Mutations in a nanobody directed at an ArsR-type helix-turn-helix protein

The surface covered by this nanobody is made of β-strands and the helices and loops beside them, and it mixes exposed backbone with nonpolar and charged side chains. It belongs to an HTH ArsR-type domain-containing protein from Hyphomicrobiales. All structures and binding changes described here are computed, and none is measured at the bench.

Target sequence: MPSPAPDIEIAALGPAEIRSAAEVFKGLGHDGRLAALAFLADGEKSVGDICDHLHLNQPATSQILAALRASRLVAFRRDGKNVLYQLAAPELADLIRIAGRLKF

Starting nanobody: QVQLQESGGGLVQPGGSLRLSCAASGSISSNDRVGWYRQAPGKQREPVAISYSGGRTSYAEPVKGRFTISRDNAQNKVYLQMNSLKPEDTAVYYCWLLESSSNEASWGQGTQVTVSS

Modelled complex:
Amino acid sequence: MPSPAPDIEIAALGPAEIRSAAEVFKGLGHDGRLAALAFLADGEKSVGDICDHLHLNQPATSQILAALRASRLVAFRRDGKNVLYQLAAPELADLIRIAGRLKF
Amino acid sequence: QVQLQESGGGLVQPGGSLRLSCAASGSISSNDRVGWYRQAPGKQREPVAISYSGGRTSYAEPVKGRFTISRDNAQNKVYLQMNSLKPEDTAVYYCWLLESSSNEASWGQGTQVTVSS
Repeated sequence: MPSPAPDIEIAALGPAEIRSAAEVFKGLGHDGRLAALAFLADGEKSVGDICDHLHLNQPATSQILAALRASRLVAFRRDGKNVLYQLAAPELADLIRIAGRLKF
Repeated sequence: QVQLQESGGGLVQPGGSLRLSCAASGSISSNDRVGWYRQAPGKQREPVAISYSGGRTSYAEPVKGRFTISRDNAQNKVYLQMNSLKPEDTAVYYCWLLESSSNEASWGQGTQVTVSS
């Protein structure tokens, strides 16, 4: 019989993995940061694109992006004069999608 | 900024195999993330396989069990072994690098993979 794909058992997470996961969720725990990350789920975006999407001025958007960079939840690259942002890990889109479905 | 160059794409019949290579112009640290994305015509670029620090790998569901990412940090190379190819795997495949030190990402120019009889 074919074996199932390997899974990571949640109950087997050690203290270091738990701390790392907690830092990820702490970084996600903000409306503006979640909205920016959700916008990045379908591809790279410029700072201007993010400003327009969030309906925020540039200083407020820059503060959100700085927090996301500090939490290592986003990556960037330079494209001429533009800086393009993307999710640091594609699984972040899955986390946000799941969280949006949970109703408590 | 690290430059990435893919090779190994081509035309292959369904059920066939291809191995993509990606050469980096600079050092790949063991802490860097490396990976492969693909973009089919009319679709958004999507992740295919990611190799994380510590050796953990992540695969998109449609390719699990068929594709294997590997890396050779000493030679600054990343590979994607693609087995049991299907027409829906047809896409431009892009090498991707995220530098752990800077959070700066780099992309290759892409290599075409076409799976057709």

Residues are numbered sequentially along each chain, without an antibody numbering scheme. In the starting model, the nanobody's CDR3 loop pairs with the target strand at Phe76, while CDR2 meets the helix carrying Pro90 and Glu91. Each variant is made from the best design so far, initially the starting nanobody, and compared with it. Mutations are always in the nanobody.

Variant 1 changes tyrosine 52 to leucine in CDR2 and leucine 98 to glycine in CDR3. The tyrosine lies against the target's Glu91 and hydrogen bonds to it, and the leucine rests on the target's Ala75 and Ala88. Predicted affinity falls sharply, and no reliable complex emerges. Glycine may leave a hole over the alanines, although the two mutations cannot be judged separately.

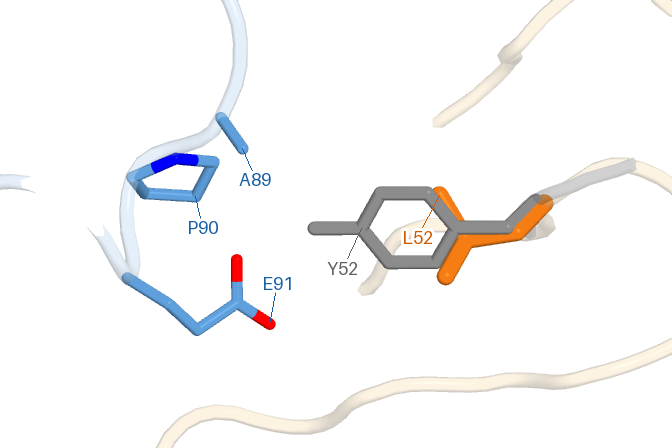
Tyrosine 52 (gray) to leucine (orange), overlaid on the earlier design's pose, with the target's Ala89, Pro90 and Glu91 in blue. These views use one predicted model apiece and draw its polar contacts as dashes; the text goes by what most predictions agree on, which may be fewer bonds.

Variant 2 combines serine 100 to arginine with alanine 105 to glycine. These CDR3 residues bond through their backbones, the serine to the target's Arg72 and the alanine to the backbone of its Phe76. The variant is predicted to bind much more weakly, and its placement is uncertain. Arginine could repel Arg72, or the flexibility of glycine could loosen the strand pairing.

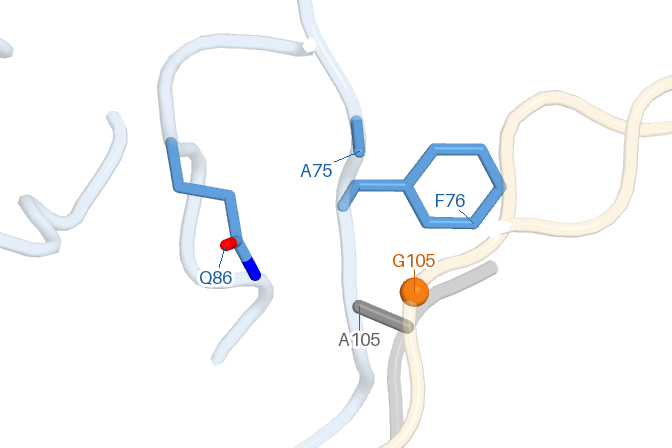
Alanine 105 to glycine, with the target's Ala75, Phe76 and Gln86.

Variant 3 changes tyrosine 52 to isoleucine, replacing the ring that meets the target's Glu91. Predicted affinity is essentially unchanged. Isoleucine makes no consistent contact with the target, so the tyrosine's hydrogen bond appears dispensable. This casts some suspicion on Gly98 in variant 1, though isoleucine is an imperfect stand-in for leucine.

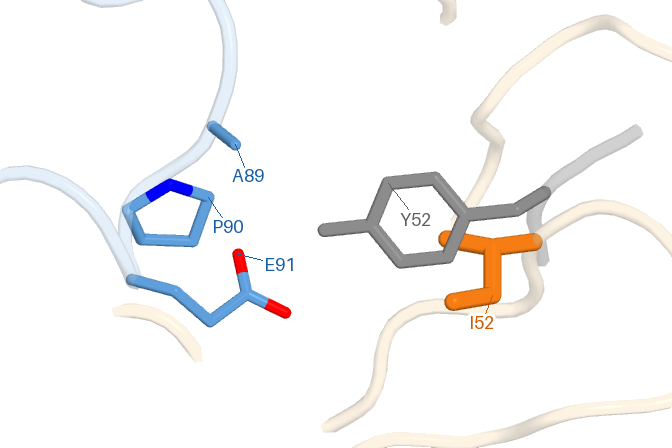
Tyrosine 52 to isoleucine, near the target's Ala89, Pro90 and Glu91.

In variant 4, the mutation is glutamate 104 to methionine in CDR3. The glutamate lies against the target's Phe76 and forms a salt bridge with its Arg78. Predicted affinity holds level. Methionine keeps the contact with Phe76 but loses the salt bridge, while the nanobody's Gln1 gains a hydrogen bond to the Arg78 backbone. Covering the aromatic ring may matter more here than carrying a charge.

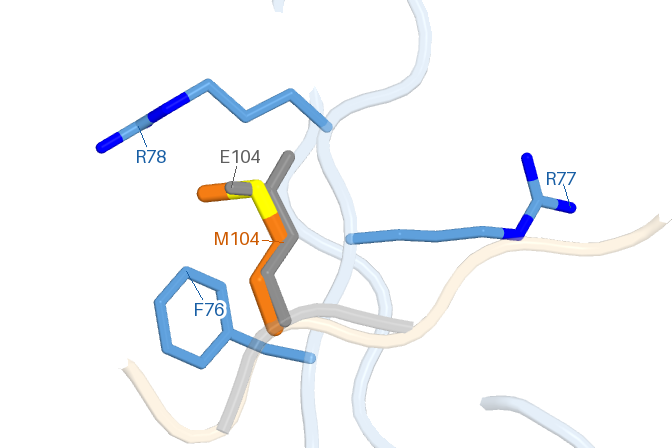
Glutamate 104 to methionine, beside the target's Phe76, Arg77 and Arg78.

Variant 5 carries serine 58 to lysine in CDR2, and tryptophan 96 to threonine, asparagine 103 to tryptophan and alanine 105 to valine in CDR3. The first three original residues hydrogen bond to the target's Glu91, Gln86 and Arg72, respectively, and residues 103 and 105 both pair with its Phe76 backbone. The variant is predicted to bind more weakly. With no dependable structure and so many simultaneous changes, the cause is unresolved.

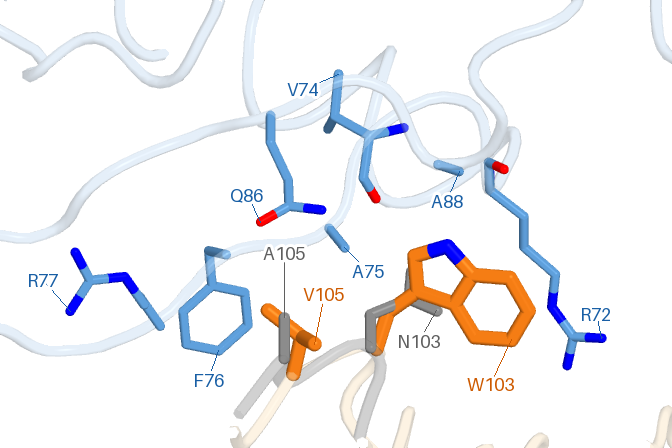
Asparagine 103 to tryptophan and alanine 105 to valine, with target residues including Arg72, Phe76 and Gln86.

Variant 6 changes asparagine 103 to glycine, removing the side chain at a position bonded to the target's Arg72 and Phe76. Predicted affinity stays about the same. The backbone bond to Phe76 survives, while the bonds to Arg72 from both this residue and the nanobody's Ser100 disappear. The asparagine side chain seems to contribute little.

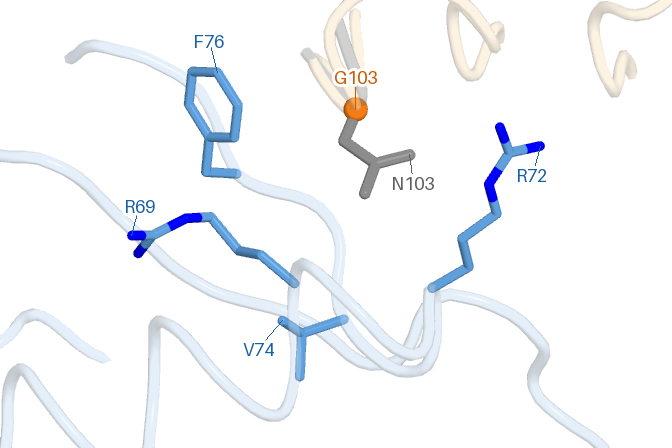
Asparagine 103 to glycine, with the target's Arg69, Arg72, Val74 and Phe76.

Variant 7 changes the same residue, with its bonds to Arg72 and Phe76, from asparagine 103 to arginine. Predicted affinity falls, and the nanobody cannot be placed with confidence. Since glycine is tolerated, loss of the amide is an unlikely explanation. More plausibly, a long cationic side chain is unwelcome near the target's Arg69 and Arg72.

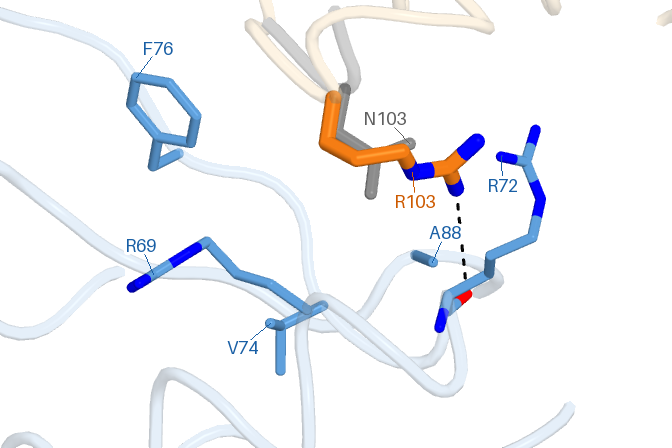
Asparagine 103 to arginine, with target residues including Arg69, Arg72 and Phe76.

Variant 8 combines arginine 33 to glutamate in CDR1 with tyrosine 52 to tryptophan, serine 102 to arginine and asparagine 103 to aspartate. Arg33 hydrogen bonds to the backbone of the target's Ala88, Tyr52 meets Glu91, Ser102 grazes Phe76, and Asn103 bonds to Arg72 and Phe76. The result is a steep drop in predicted affinity, without a trustworthy pose. Glutamate cannot donate a hydrogen bond as arginine does, but any of the mutations could be responsible.

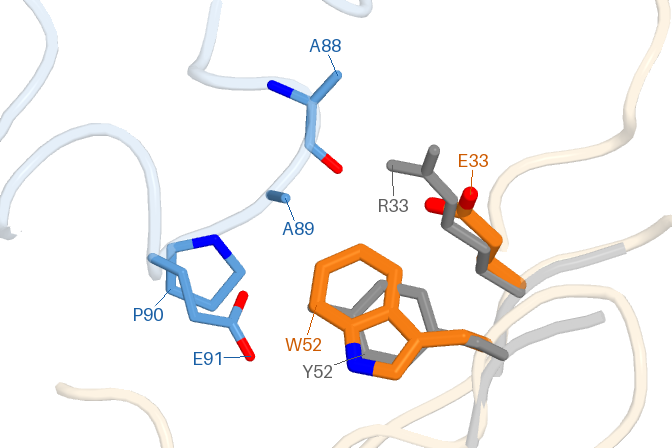
Tyrosine 52 to tryptophan and arginine 33 to glutamate, overlaid on the earlier design's pose, with the target's Ala88 through Glu91.

Variant 9 changes serine 100 to threonine, where the backbone bonds to the target's Arg72. It is predicted to bind about as tightly as the best design so far. The bond persists, as expected for one that needs no side chain. A hydrogen bond also appears between the nanobody's Gln44 and the target's Asp42, without evident benefit.

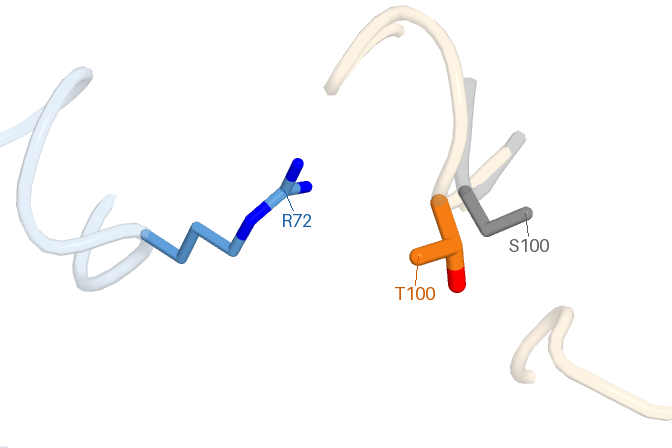
Serine 100 to threonine, beside the target's Arg72.

Variant 10 changes serine 100 to alanine, removing the hydroxyl from the residue bonded to the target's Arg72. Predicted affinity scarcely moves. The backbone bond again remains, suggesting that the hydroxyl is unnecessary.

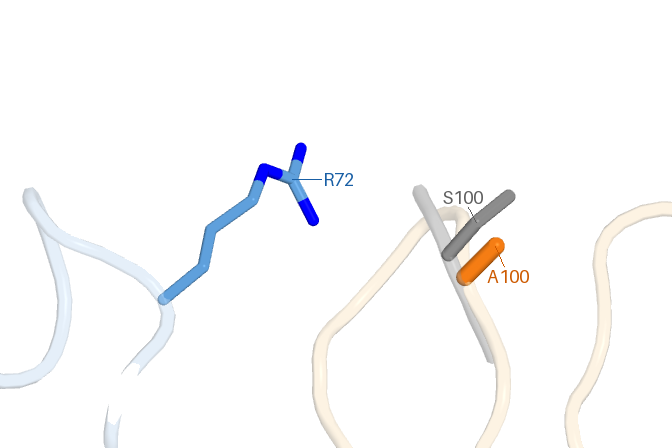
Serine 100 to alanine, beside the target's Arg72.

Variant 11 changes glutamate 104 to serine, at the contact with the target's Phe76 and Arg78. This variant is predicted to bind far more weakly and has no well-defined pose. Methionine also gives up the salt bridge yet is tolerated, so the likelier problem is that serine is too short to cover Phe76.

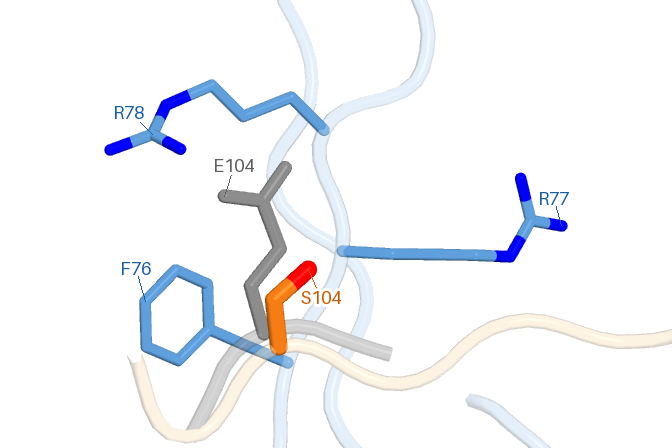
Glutamate 104 to serine, with the target's Phe76, Arg77 and Arg78.

Variant 12 pairs tyrosine 52 to lysine with serine 100 to glutamine, at the contacts with the target's Glu91 and Arg72, respectively. There is no appreciable change in predicted affinity. Lysine forms a salt bridge with Glu91, and glutamine retains the backbone bond to Arg72. Both positions appear permissive, and the new charge pair may merely substitute for the tyrosine's contacts. None of the variants up to this point displaces the starting nanobody.

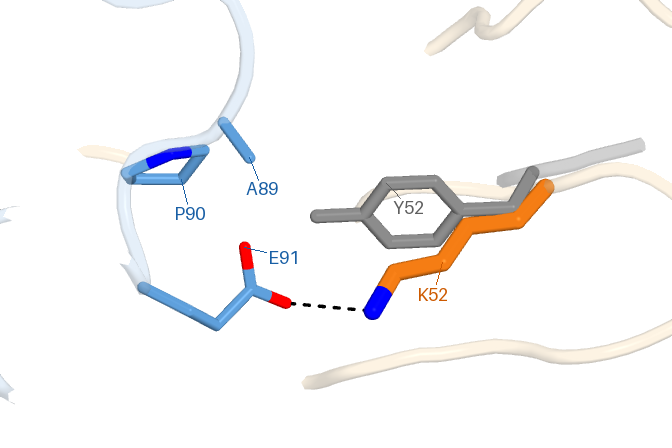
Tyrosine 52 to lysine, with the target's Ala89, Pro90 and Glu91.

Variant 13 changes serine 58 to asparagine, at a CDR2 position that hydrogen bonds to the target's Glu91. Predicted affinity rises, and this becomes the best design so far. Asparagine keeps the hydrogen bond and also nestles against the glutamate. Its somewhat larger side chain probably fills the space better while remaining a suitable donor for the carboxylate.

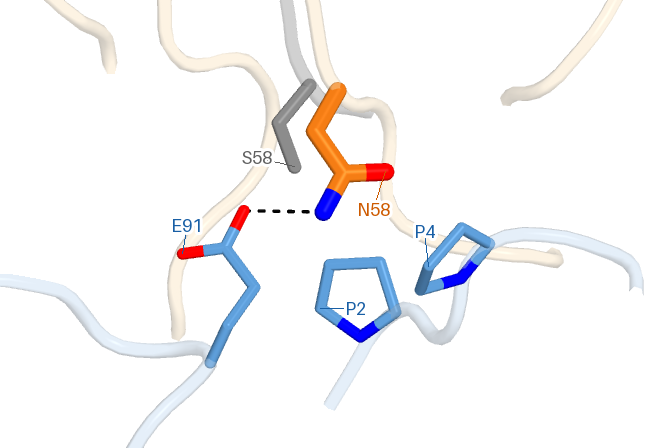
Serine 58 to asparagine, with the target's Pro2, Pro4 and Glu91.

Variant 14 adds glutamate 104 to aspartate and alanine 105 to isoleucine. The glutamate contacts the target's Phe76 and Arg78, and the alanine pairs with the Phe76 backbone. Predicted affinity falls steeply, no convincing complex is obtained, and neither mutation is kept. Aspartate preserves the charge but, like serine, may be too short to cover Phe76. The branched isoleucine could also crowd the paired strands.

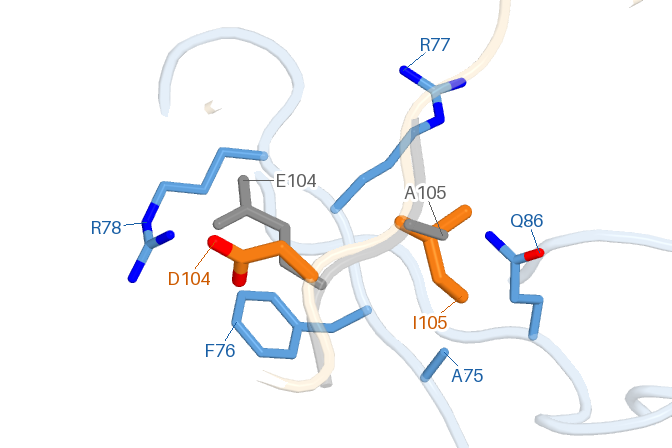
Alanine 105 to isoleucine and glutamate 104 to aspartate, overlaid on the earlier design's pose, with target residues including Phe76, Arg78 and Gln86.

Variant 15 changes asparagine 103 to leucine. In the design carrying Asn58, residue 103 hydrogen bonds to the backbones of the target's Val74 and Phe76. The variant is predicted to bind more tightly, and the leucine is carried forward. It preserves the Phe76 pairing and lies against the target's Arg69 and Arg72. Arginine side chains have hydrocarbon stems, and leucine probably exploits these without the repulsion inferred for Arg103.

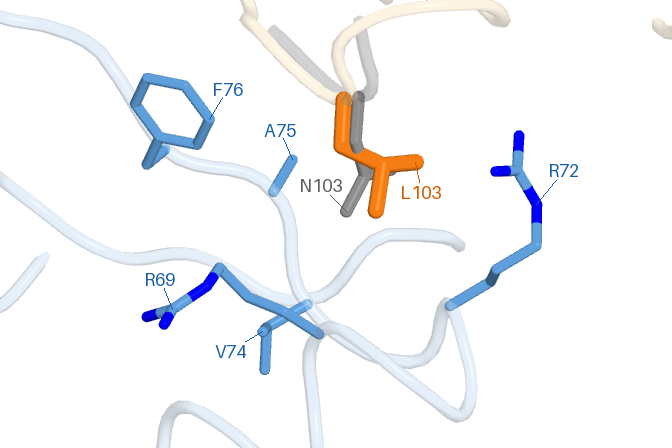
Asparagine 103 to leucine, with target residues including Arg69, Arg72 and Phe76.

Variant 16 makes four CDR3 mutations: leucine 98 to tyrosine, leucine 103 to histidine, glutamate 104 to tyrosine and alanine 105 to serine. Beforehand, Leu98 covers the target's Ala75 and Ala88, Leu103 touches Arg69 and Arg72, Glu104 rests on Phe76, and residues 103 and 105 pair with the Phe76 backbone. Predicted affinity rises, and all four are retained.

The nanobody shifts on the target but keeps its backbone pairing. Tyr98 reaches the target's Arg72 as well as both alanines. His103 lies against Arg69 and Phe76 and bonds to the Arg69 backbone, Tyr104 covers Phe76, and Ser105 adds hydrogen bonds to Gln86 and the Phe76 backbone. Elsewhere, the nanobody's Arg33 bonds to the target's Arg72 backbone, its Lys64 forms a salt bridge with Asp7, and its Trp96 settles on Ala88, while Ser100 loses its backbone bond to Arg72. Broader packing and added polar contacts may both help, but no single mutation can take the credit.

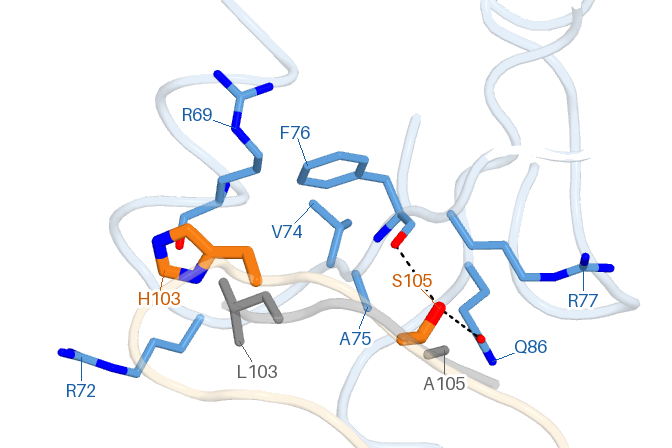
Leucine 103 to histidine and alanine 105 to serine, with target residues including Arg69, Phe76 and Gln86.

Variant 17 combines tyrosine 59 to serine in CDR2 with tyrosine 104 to lysine. These rings touch the target's Pro4 and Phe76, respectively. The variant is predicted to bind more tightly and becomes the best design so far. Ser59 has no persistent target contact, Lys104 still lies on Phe76, and the nanobody's Ser105 loses its extra bond to the Phe76 backbone. The contacts do not explain the gain, nor can it be assigned to either mutation.

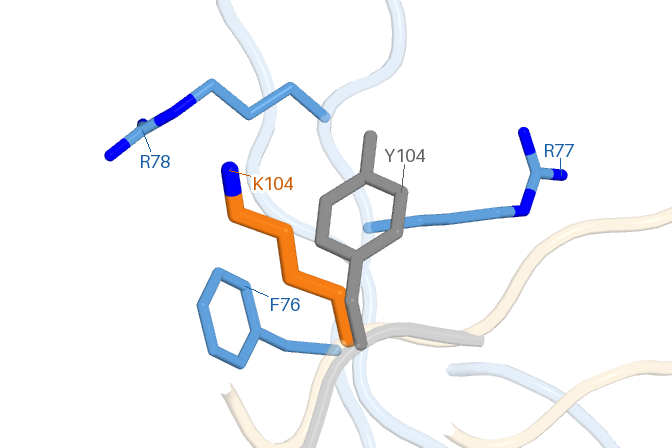
Tyrosine 104 to lysine, with the target's Phe76, Arg77 and Arg78.

Variant 18 changes lysine 104 to leucine, at the contact with the target's Phe76. Predicted affinity is about the same, and the lysine stays. Leucine also rests on the ring, and the nanobody's Ser105 regains its extra bond to the Phe76 backbone. This again suggests that position 104 needs hydrocarbon surface more than a particular charge.

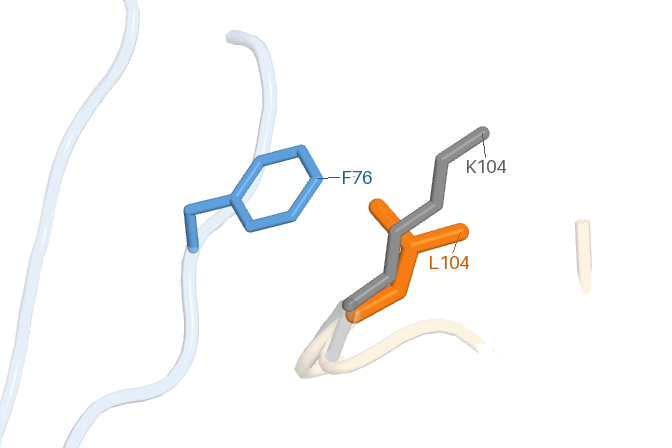
Lysine 104 to leucine, beside the target's Phe76.

The best design overall is variant 17, which has a confidently modelled interface and is predicted to bind far more tightly than the starting nanobody. It carries Asn58, Ser59, Tyr98, His103, Lys104 and Ser105.

Final nanobody: QVQLQESGGGLVQPGGSLRLSCAASGSISSNDRVGWYRQAPGKQREPVAISYSGGRTNSAEPVKGRFTISRDNAQNKVYLQMNSLKPEDTAVYYCWLYESSSHKSSWGQGTQVTVSS

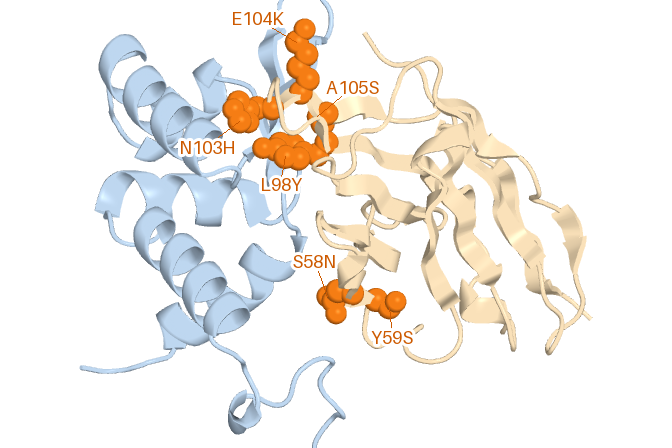
The whole final complex, with the target in pale blue, the nanobody in pale orange and side chains that differ from the start as orange spheres.

The predictions favor a binder whose residues 103 and 105 pair with the backbone of the target's Phe76, while residue 104 covers that ring. Glutamate, methionine, tyrosine, lysine and leucine all supply enough reach at 104. Position 103 suits an uncharged side chain that can lie against the target's Arg69, with leucine supported on its own and histidine in combination. Alanine or serine serves at 105, as does leucine or tyrosine at 98, over the target's Ala75 and Ala88. Near the target's Glu91, the models favor asparagine at 58, whereas positions 52 and 100 accept several substitutions.

Other contacts in the final model are worth preserving, though none is tested in isolation. The nanobody's Arg33 bonds to the backbones of the target's Arg72 and Ala88, Pro47 and Ile50 cover Pro90, Arg56 forms a salt bridge with Glu17, Trp96 meets Gln86 and Ala88, and Trp107 meets Glu44 and Arg77. The clearest mutations to avoid, according to the predictions, are serine at 104 and arginine at 103. Aspartate at 104, glycine at 98, and glycine or branched side chains at 105 are also suspect, although they appear only alongside other mutations.